The target was a bacterial acyl-CoA thioesterase: MGNKITGQDHQDQDYWPISIPIVVGWGDMDSLGHVNNTRFLRWFEDARIELFRRIGTLELGPETRSGPILARVECVFRSPVRHPDVIASEIRANDVGTDRYTLEHRILSEQQQQVVALGSSRIIEVDYRTGEKVPLSAEILTALKQLCG

The starting minibinder was: MEIRKLSENATVEIREKEGYYEARVFIPNENPSPDDYEVILIFQARTEEELEEKIEEIEREVN

In silico complex, binder last:
């Protein structure tokens, strides 16, 4: 026990600017008694959508010419999750290039007091009409750099 | 390295590493929205038996 508050100051100098707490529901578990592995991808998505909102790239509409596509998602499972629990889906940016960036994920379990999954999402900026890669705007680059670990 | 088919479009690569086994499950087009992307699920285990249990579990979840 060393901490007064679970999850407080887990790792000094470990920068994860976005953390989404998610209550693990009974219905998230499968017949094997732990959360279905594919649910972790939904937890990644929740954090990814919040990151998109913060950098200003979540707008969808007829005037949106370019924006992100998800090229690849990886998930490394370290420990199964069971109800009851609260997990934190955390995300940060890295490997920011001219037309792409990587989003780094981790899932923390409050019950286990540890990281239970790691992951990454590869994001490519494209022209939605042509499918061609396009440069990230200066505004998005600036916002992404503030979210890098 | 062993490569095994789990379903029509899902495959697993199994590698023995130093002290453990790793399975990488490749699933294309799992979410068919306008984004057509690859999903890679990665499991690690200390024994072949443990790894096979994890592969069997994910096989049911993706089929």
């Amino acid at each position: 026990m060393g901490n007064k508050i679970t999850g407080q100051d887990h790792q000094d100098q470990d920068y994860w600017p976005i953390s989404i707490p998610i209550v693990v529901g009974w219905g998230d578990m499968d017949s094997l008694g732990h959360v279905n592995n594919t649910r972790f991808l939904r937890w990644f998505e929740d954090a990814r959508i919040e990151l998109f909102r913060r950098i200003g790239t979540l707008e969808l509409g007829p005037e949106t010419r370019s924006g992100p596509i998800l090229a690849r998602v990886e998930c490394v499972f370290r420990s199964p999750v069971r109800h009851p629990d609260v997990i934190a889906s955390e995300i940060r940016a890295n490997d920011v290039g001219t037309d792409r960036y990587t989003l780094e994920h981790r899932i923390l379990s409050e019950q286990q007091q540890q990281v239970v999954a790691l992951g990454s999402s590869r994001i490519i900026e494209v022209d939605y009409r042509t499918g061609e890669k396009v440069p990230l705007s200066a505004e998005i680059l600036t916002a992404l750099k503030q979210l890098c670990g | 390295m062993e490569i095994r088919k789990l379903s029509e479009n899902a495959t697993v690569e199994i590698r023995e590493k130093e002290g453990y086994y790793e399975a990488r499950v490749f699933i294309p087009n799992e979410n068919p929205s306008p984004d057509d992307y690859e999903v890679i699920l990665i499991f690690q285990a200390r024994t072949e038996e443990e790894l096979e249990e994890k592969i069997e579990e994910i096989e049911r979840e993706v089929n």

Nothing was measured at the bench; all structures and effects on binding were computed.

With Y37I in place in a binder loop, predicted binding stayed level. Tyr37 had rested against the target's Leu70, Ala71 and Val73, whereas isoleucine reached only Leu70, so the ring's extra coverage seemed to count for little. The starting design remained the parent.

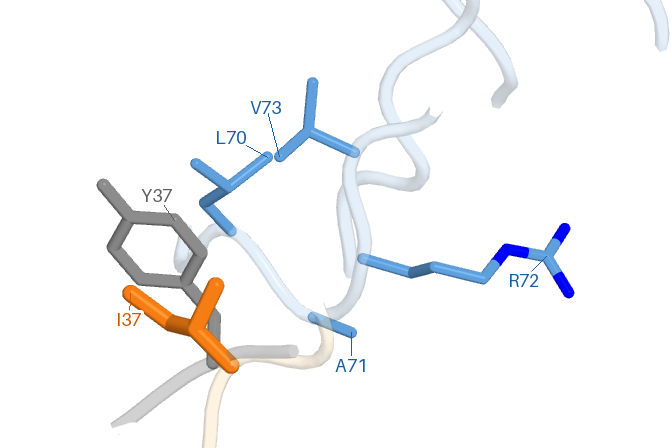
Y37I, with the old side chain gray, the new one orange, and target Leu70 to Val73 blue. In every panel, a dashed line is a polar contact in that particular model; the text follows the consensus of the predictions, so the two can differ.

Predicted binding under I42R and F43Y was impaired. On the binder's fourth strand, Ile42 had paired its backbone with target Cys75 and Phe77 and touched Val76, while Phe43 lay against target Asn37 and Phe77. The variant could not be placed reliably. Added polarity may have suited this largely nonpolar patch poorly.

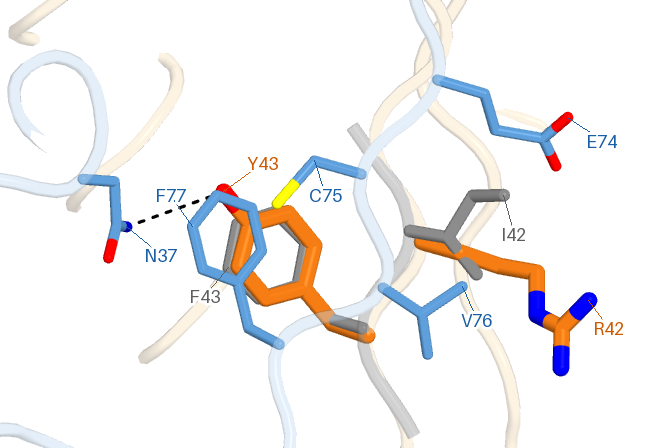
I42R and F43Y beside target Asn37 and Glu74 to Phe77.

The F43L variant looked, in prediction, like a far worse binder than the parent. It had no well-defined position on the target. Since leucine is also hydrophobic, the site by target Asn37 and Phe77 probably needed the size or flat face of phenylalanine.

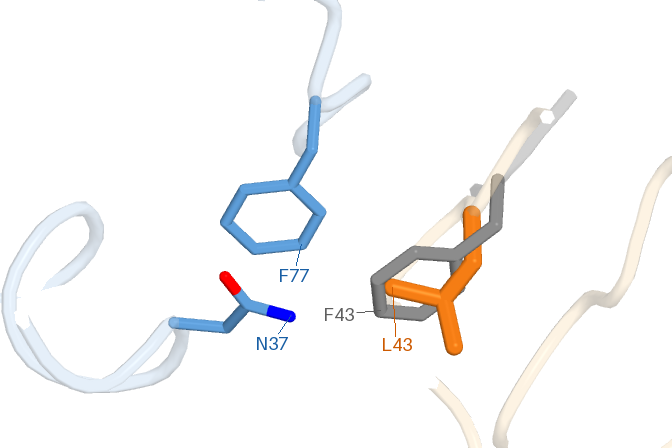
F43L with target Asn37 and Phe77.

With I40Y, I42Q and E61Y in place, modelled binding fell sharply. Binder Ile40 had lain against target Arg72 and Glu74 and, like Ile42, hydrogen-bonded to the target's backbone. Glu61, on the binder's helix, had hydrogen-bonded to target Asn37. No dependable complex emerged. Losing β-branched residues may have loosened the strand pairing, but the helix substitution could also have been responsible.

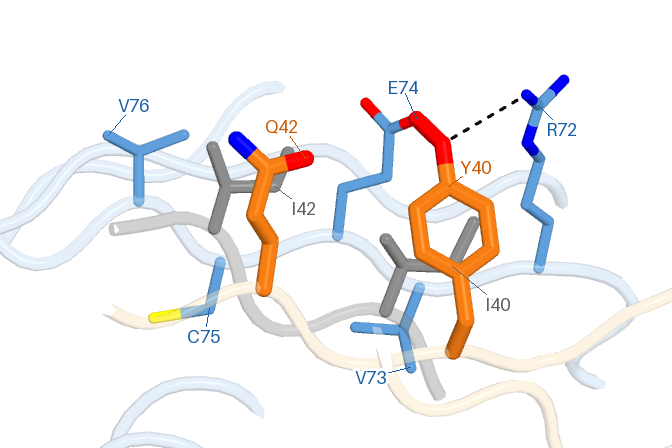
I40Y and I42Q along target Arg72 to Val76.

Computed binding under R24E, I42F and F43M was severely impaired. Arg24, on the binder's third strand, had formed a salt bridge with target Glu74, which a glutamate would be expected to repel. The other substitutions added bulk by target Val76 and removed the ring beside Phe77. With the docking uncertain, I could not separate these effects.

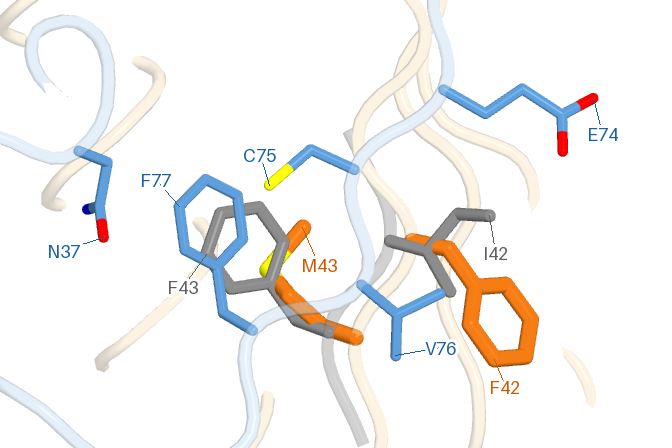
I42F and F43M, overlaid on the parent's pose, with target Asn37, Val76 and Phe77.

The V39I variant was predicted to bind neither better nor worse than the parent. On the fourth strand, Val39 had only grazed the target's Leu41 and Val73. Isoleucine's extra carbon closed the gap without evident benefit, and it was not kept.

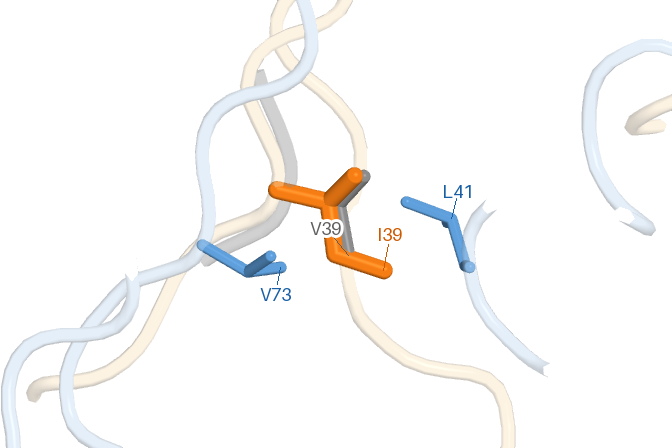
V39I near target Leu41 and Val73.

With E57T in the binder's helix, expected binding held steady. Threonine kept the contact with target Leu32 but lost glutamate's hydrogen bond to His34, suggesting that this bond was dispensable. The parent was unchanged.

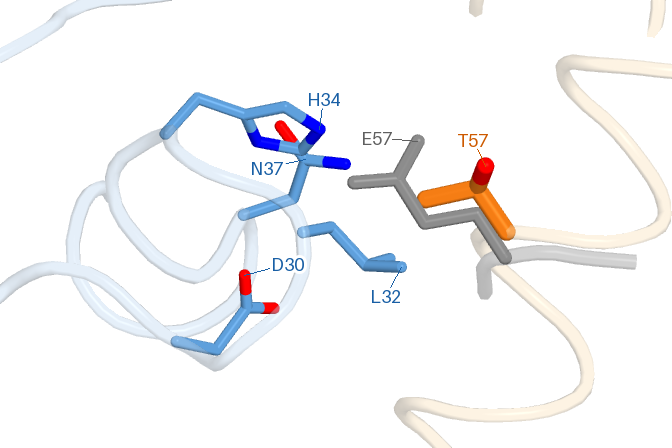
E57T with target Asp30, Leu32, His34 and Asn37.

Predicted binding under I42V and E61Q was improved, and this variant became the parent. Val42 preserved the backbone pairing and touched target Glu74 as well as Val76. Binder Glu61 had sat near the like charge of target Asp30; neutral glutamine hydrogen-bonded to that aspartate and still bonded to Asn37, which binder Ile58 now also touched. Relief of repulsion was a plausible explanation, though neither substitution was tested alone.

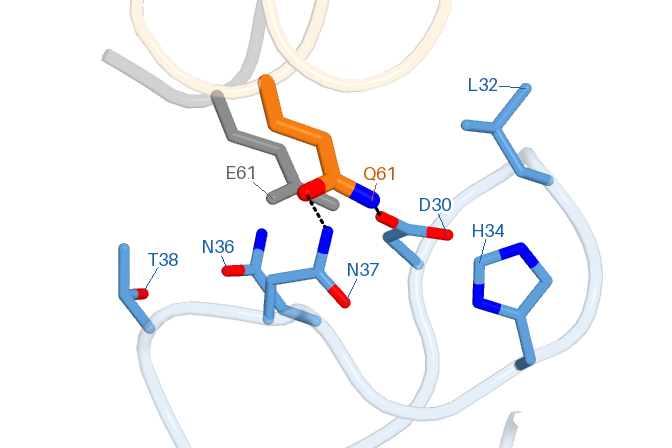
E61Q with target Asp30, Asn36 and Asn37.

The variant carrying V42I and Q44M was modelled as a worse binder than its parent. The binder sat differently, with residue 42 pairing with target Val73 instead of Cys75 and Phe77. Further along the strand, Gln44 had only brushed target Val76, but Met44 paired with Ala71. The strand had apparently slipped into a less favorable register.

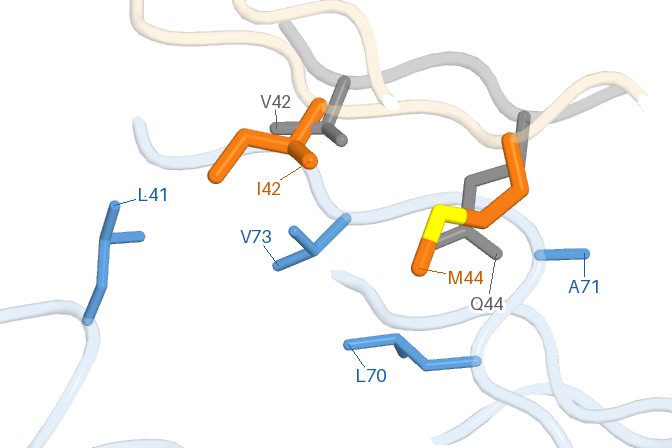
V42I and Q44M, with the parent overlaid on the new pose, near target Leu41, Leu70, Ala71 and Val73.

With R24D, Y37Q and E38D in place, predicted binding dropped steeply. The binder gave up its salt-bridge partner for target Glu74 and its ring against Leu70. Its Glu38, which had paired with target Ala71 and Val73 and leaned on Arg72, was shortened. Any of these could have mattered, and the complex was too uncertain to say which.

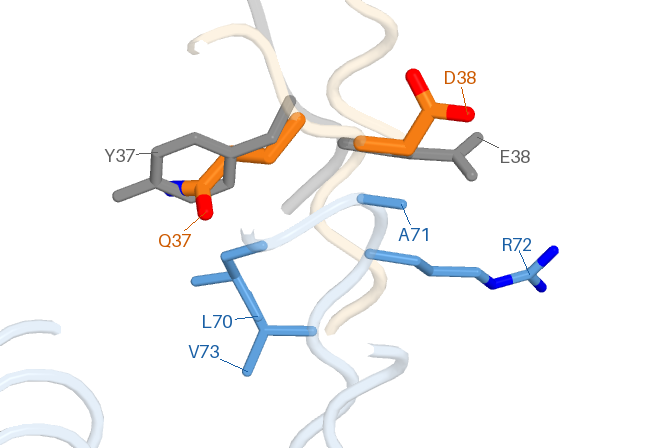
Y37Q and E38D opposite target Leu70 to Val73.

Modelled binding under R24Y and Y37M was greatly impaired. No convincing placement was found. Methionine kept binder position 37 hydrophobic, as the tolerated isoleucine had, so I suspected the lost salt bridge to target Glu74, although R24Y was never tested alone.

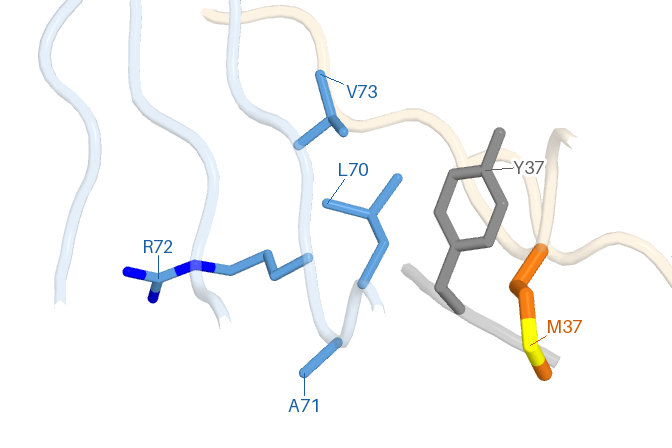
Y37M, superposed on the parent's pose, with target Leu70 to Val73.

The variant with Y37M and Q61Y looked like a weaker binder than the parent in the calculation. Met37 still touched target Leu70 and Val73 but not Ala71, and binder Glu38 came away from target Arg72. Tyr61 found no lasting partner, so forfeiting glutamine's hydrogen bonds to target Asp30 and Asn37 may have contributed.

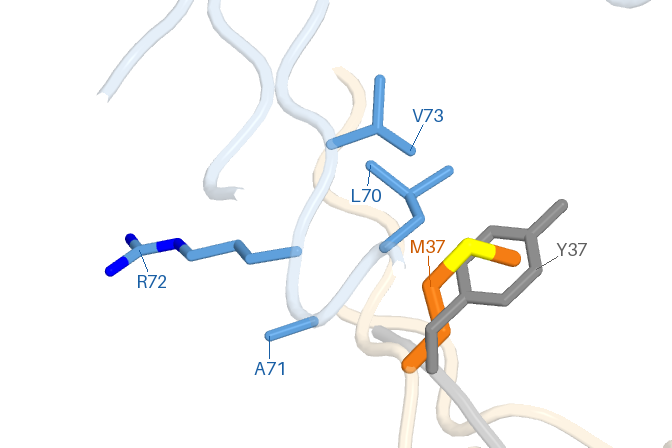
Y37M beside target Leu70 to Val73.

With L41F in place on the fourth strand, predicted binding rose. In the parent, the binder's Leu41 had touched only target Phe77; phenylalanine also reached Thr38 and the target's own Leu41. The larger ring probably filled the space between the target's strand and helix more completely. This variant became the parent.

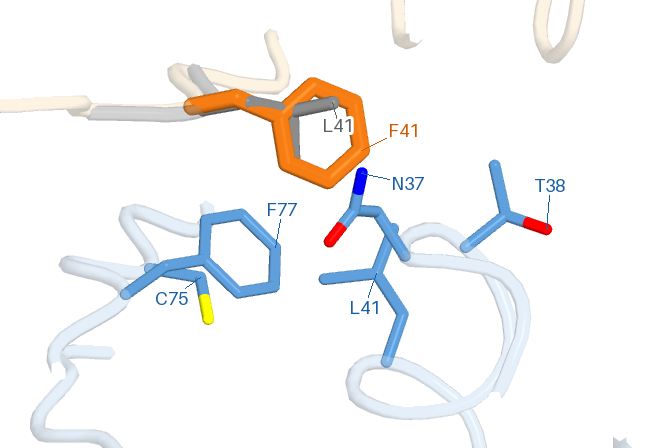
L41F among target Asn37, Thr38, Leu41, Cys75 and Phe77.

Computed binding under Y37I and N63Q was preserved. Ile37 again touched only target Leu70, and binder Val39 lost contact with target Leu41, apparently at little cost. The binder's terminal residue 63 had no consistent partner as either amide. Neither substitution was retained.

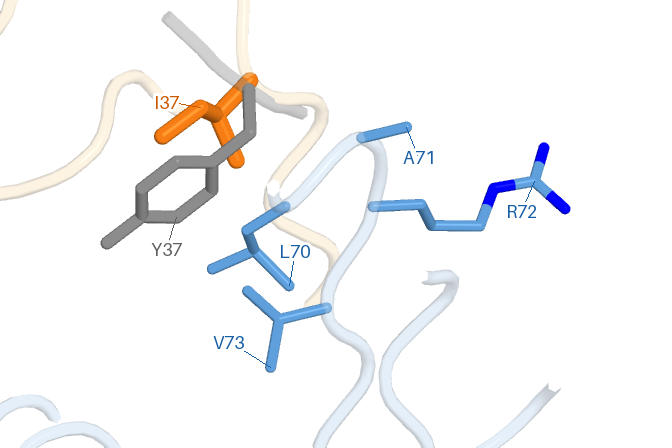
Y37I next to target Leu70 to Val73.

The variant with S33M and V39I looked no better and no worse than the parent in predicted binding. Binder loop position 33 did not engage the target before or after. Ile39 added target Val73 to the existing Leu41 contact, again with no evident return, and the parent stood.

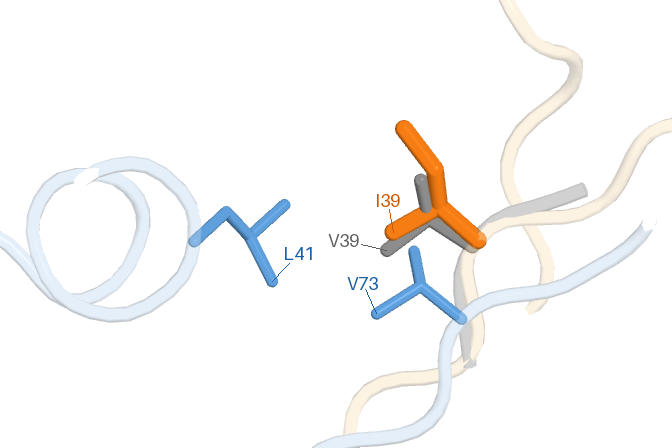
V39I with target Leu41 and Val73.

With D35F, Y37I and V39I in place, modelled binding rose, and all three were kept. In the binder's loop, Asp35 had made no stable contact, whereas Phe35 settled against target Ile69, Val126 and Gly131. Ile37 touched only target Leu70, and Ile39 traded target Leu41 for Val73. Binder Phe41 gained target Asn37, while Ile40 lost target Arg72. Since Y37I and V39I had each been neutral, the new hydrophobic patch was a reasonable explanation, but D35F was not isolated and the three may have acted together.

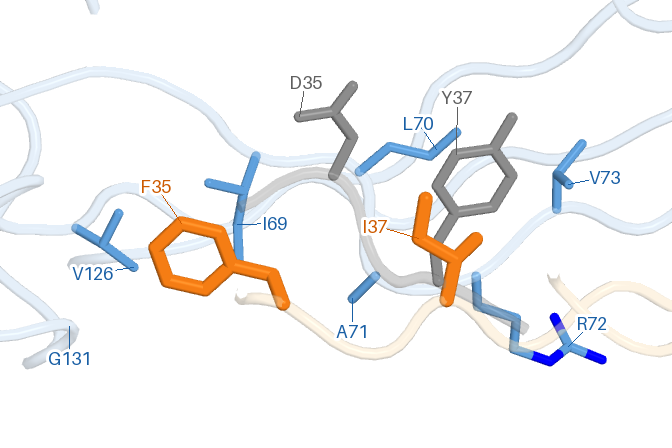
Y37I and D35F with target Ile69, Leu70, Val126 and Gly131.

That variant was the best overall, predicted to bind far better than the start, with a confidently modelled interface. It carried D35F, Y37I, V39I, L41F, I42V and E61Q: MEIRKLSENATVEIREKEGYYEARVFIPNENPSPFDIEIIFVFQARTEEELEEKIEEIERQVN

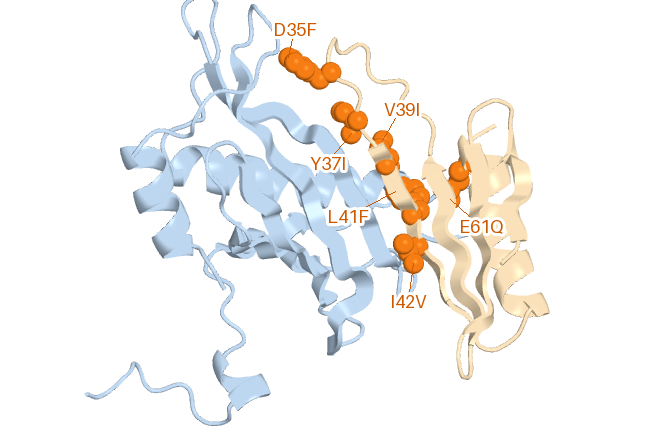
The final complex, with the target pale blue, the binder pale orange, and side chains that differ from the start as orange spheres.

The predictions favored a binder strand whose residues 38, 40 and 42 paired backbone to backbone with the target from Ala71 to Phe77, with β-branched side chains at 40 and 42. Around that strand they favored phenylalanine at binder positions 41 and 43, against target Phe77. On the less direct evidence of combined substitutions, they also favored an aromatic residue at 35 reaching target Ile69 and Val126, arginine at 24 opposite target Glu74, and a neutral amide at 61 between target Asp30 and Asn37. Binder positions 37 and 39 tolerated isoleucine, and 57 tolerated threonine. The clearest thing to avoid was losing the ring at 43. Variants that replaced Arg24, put polar or bulky residues at 42, placed tyrosine at 61 or shifted the strand register were also predicted to bind less well.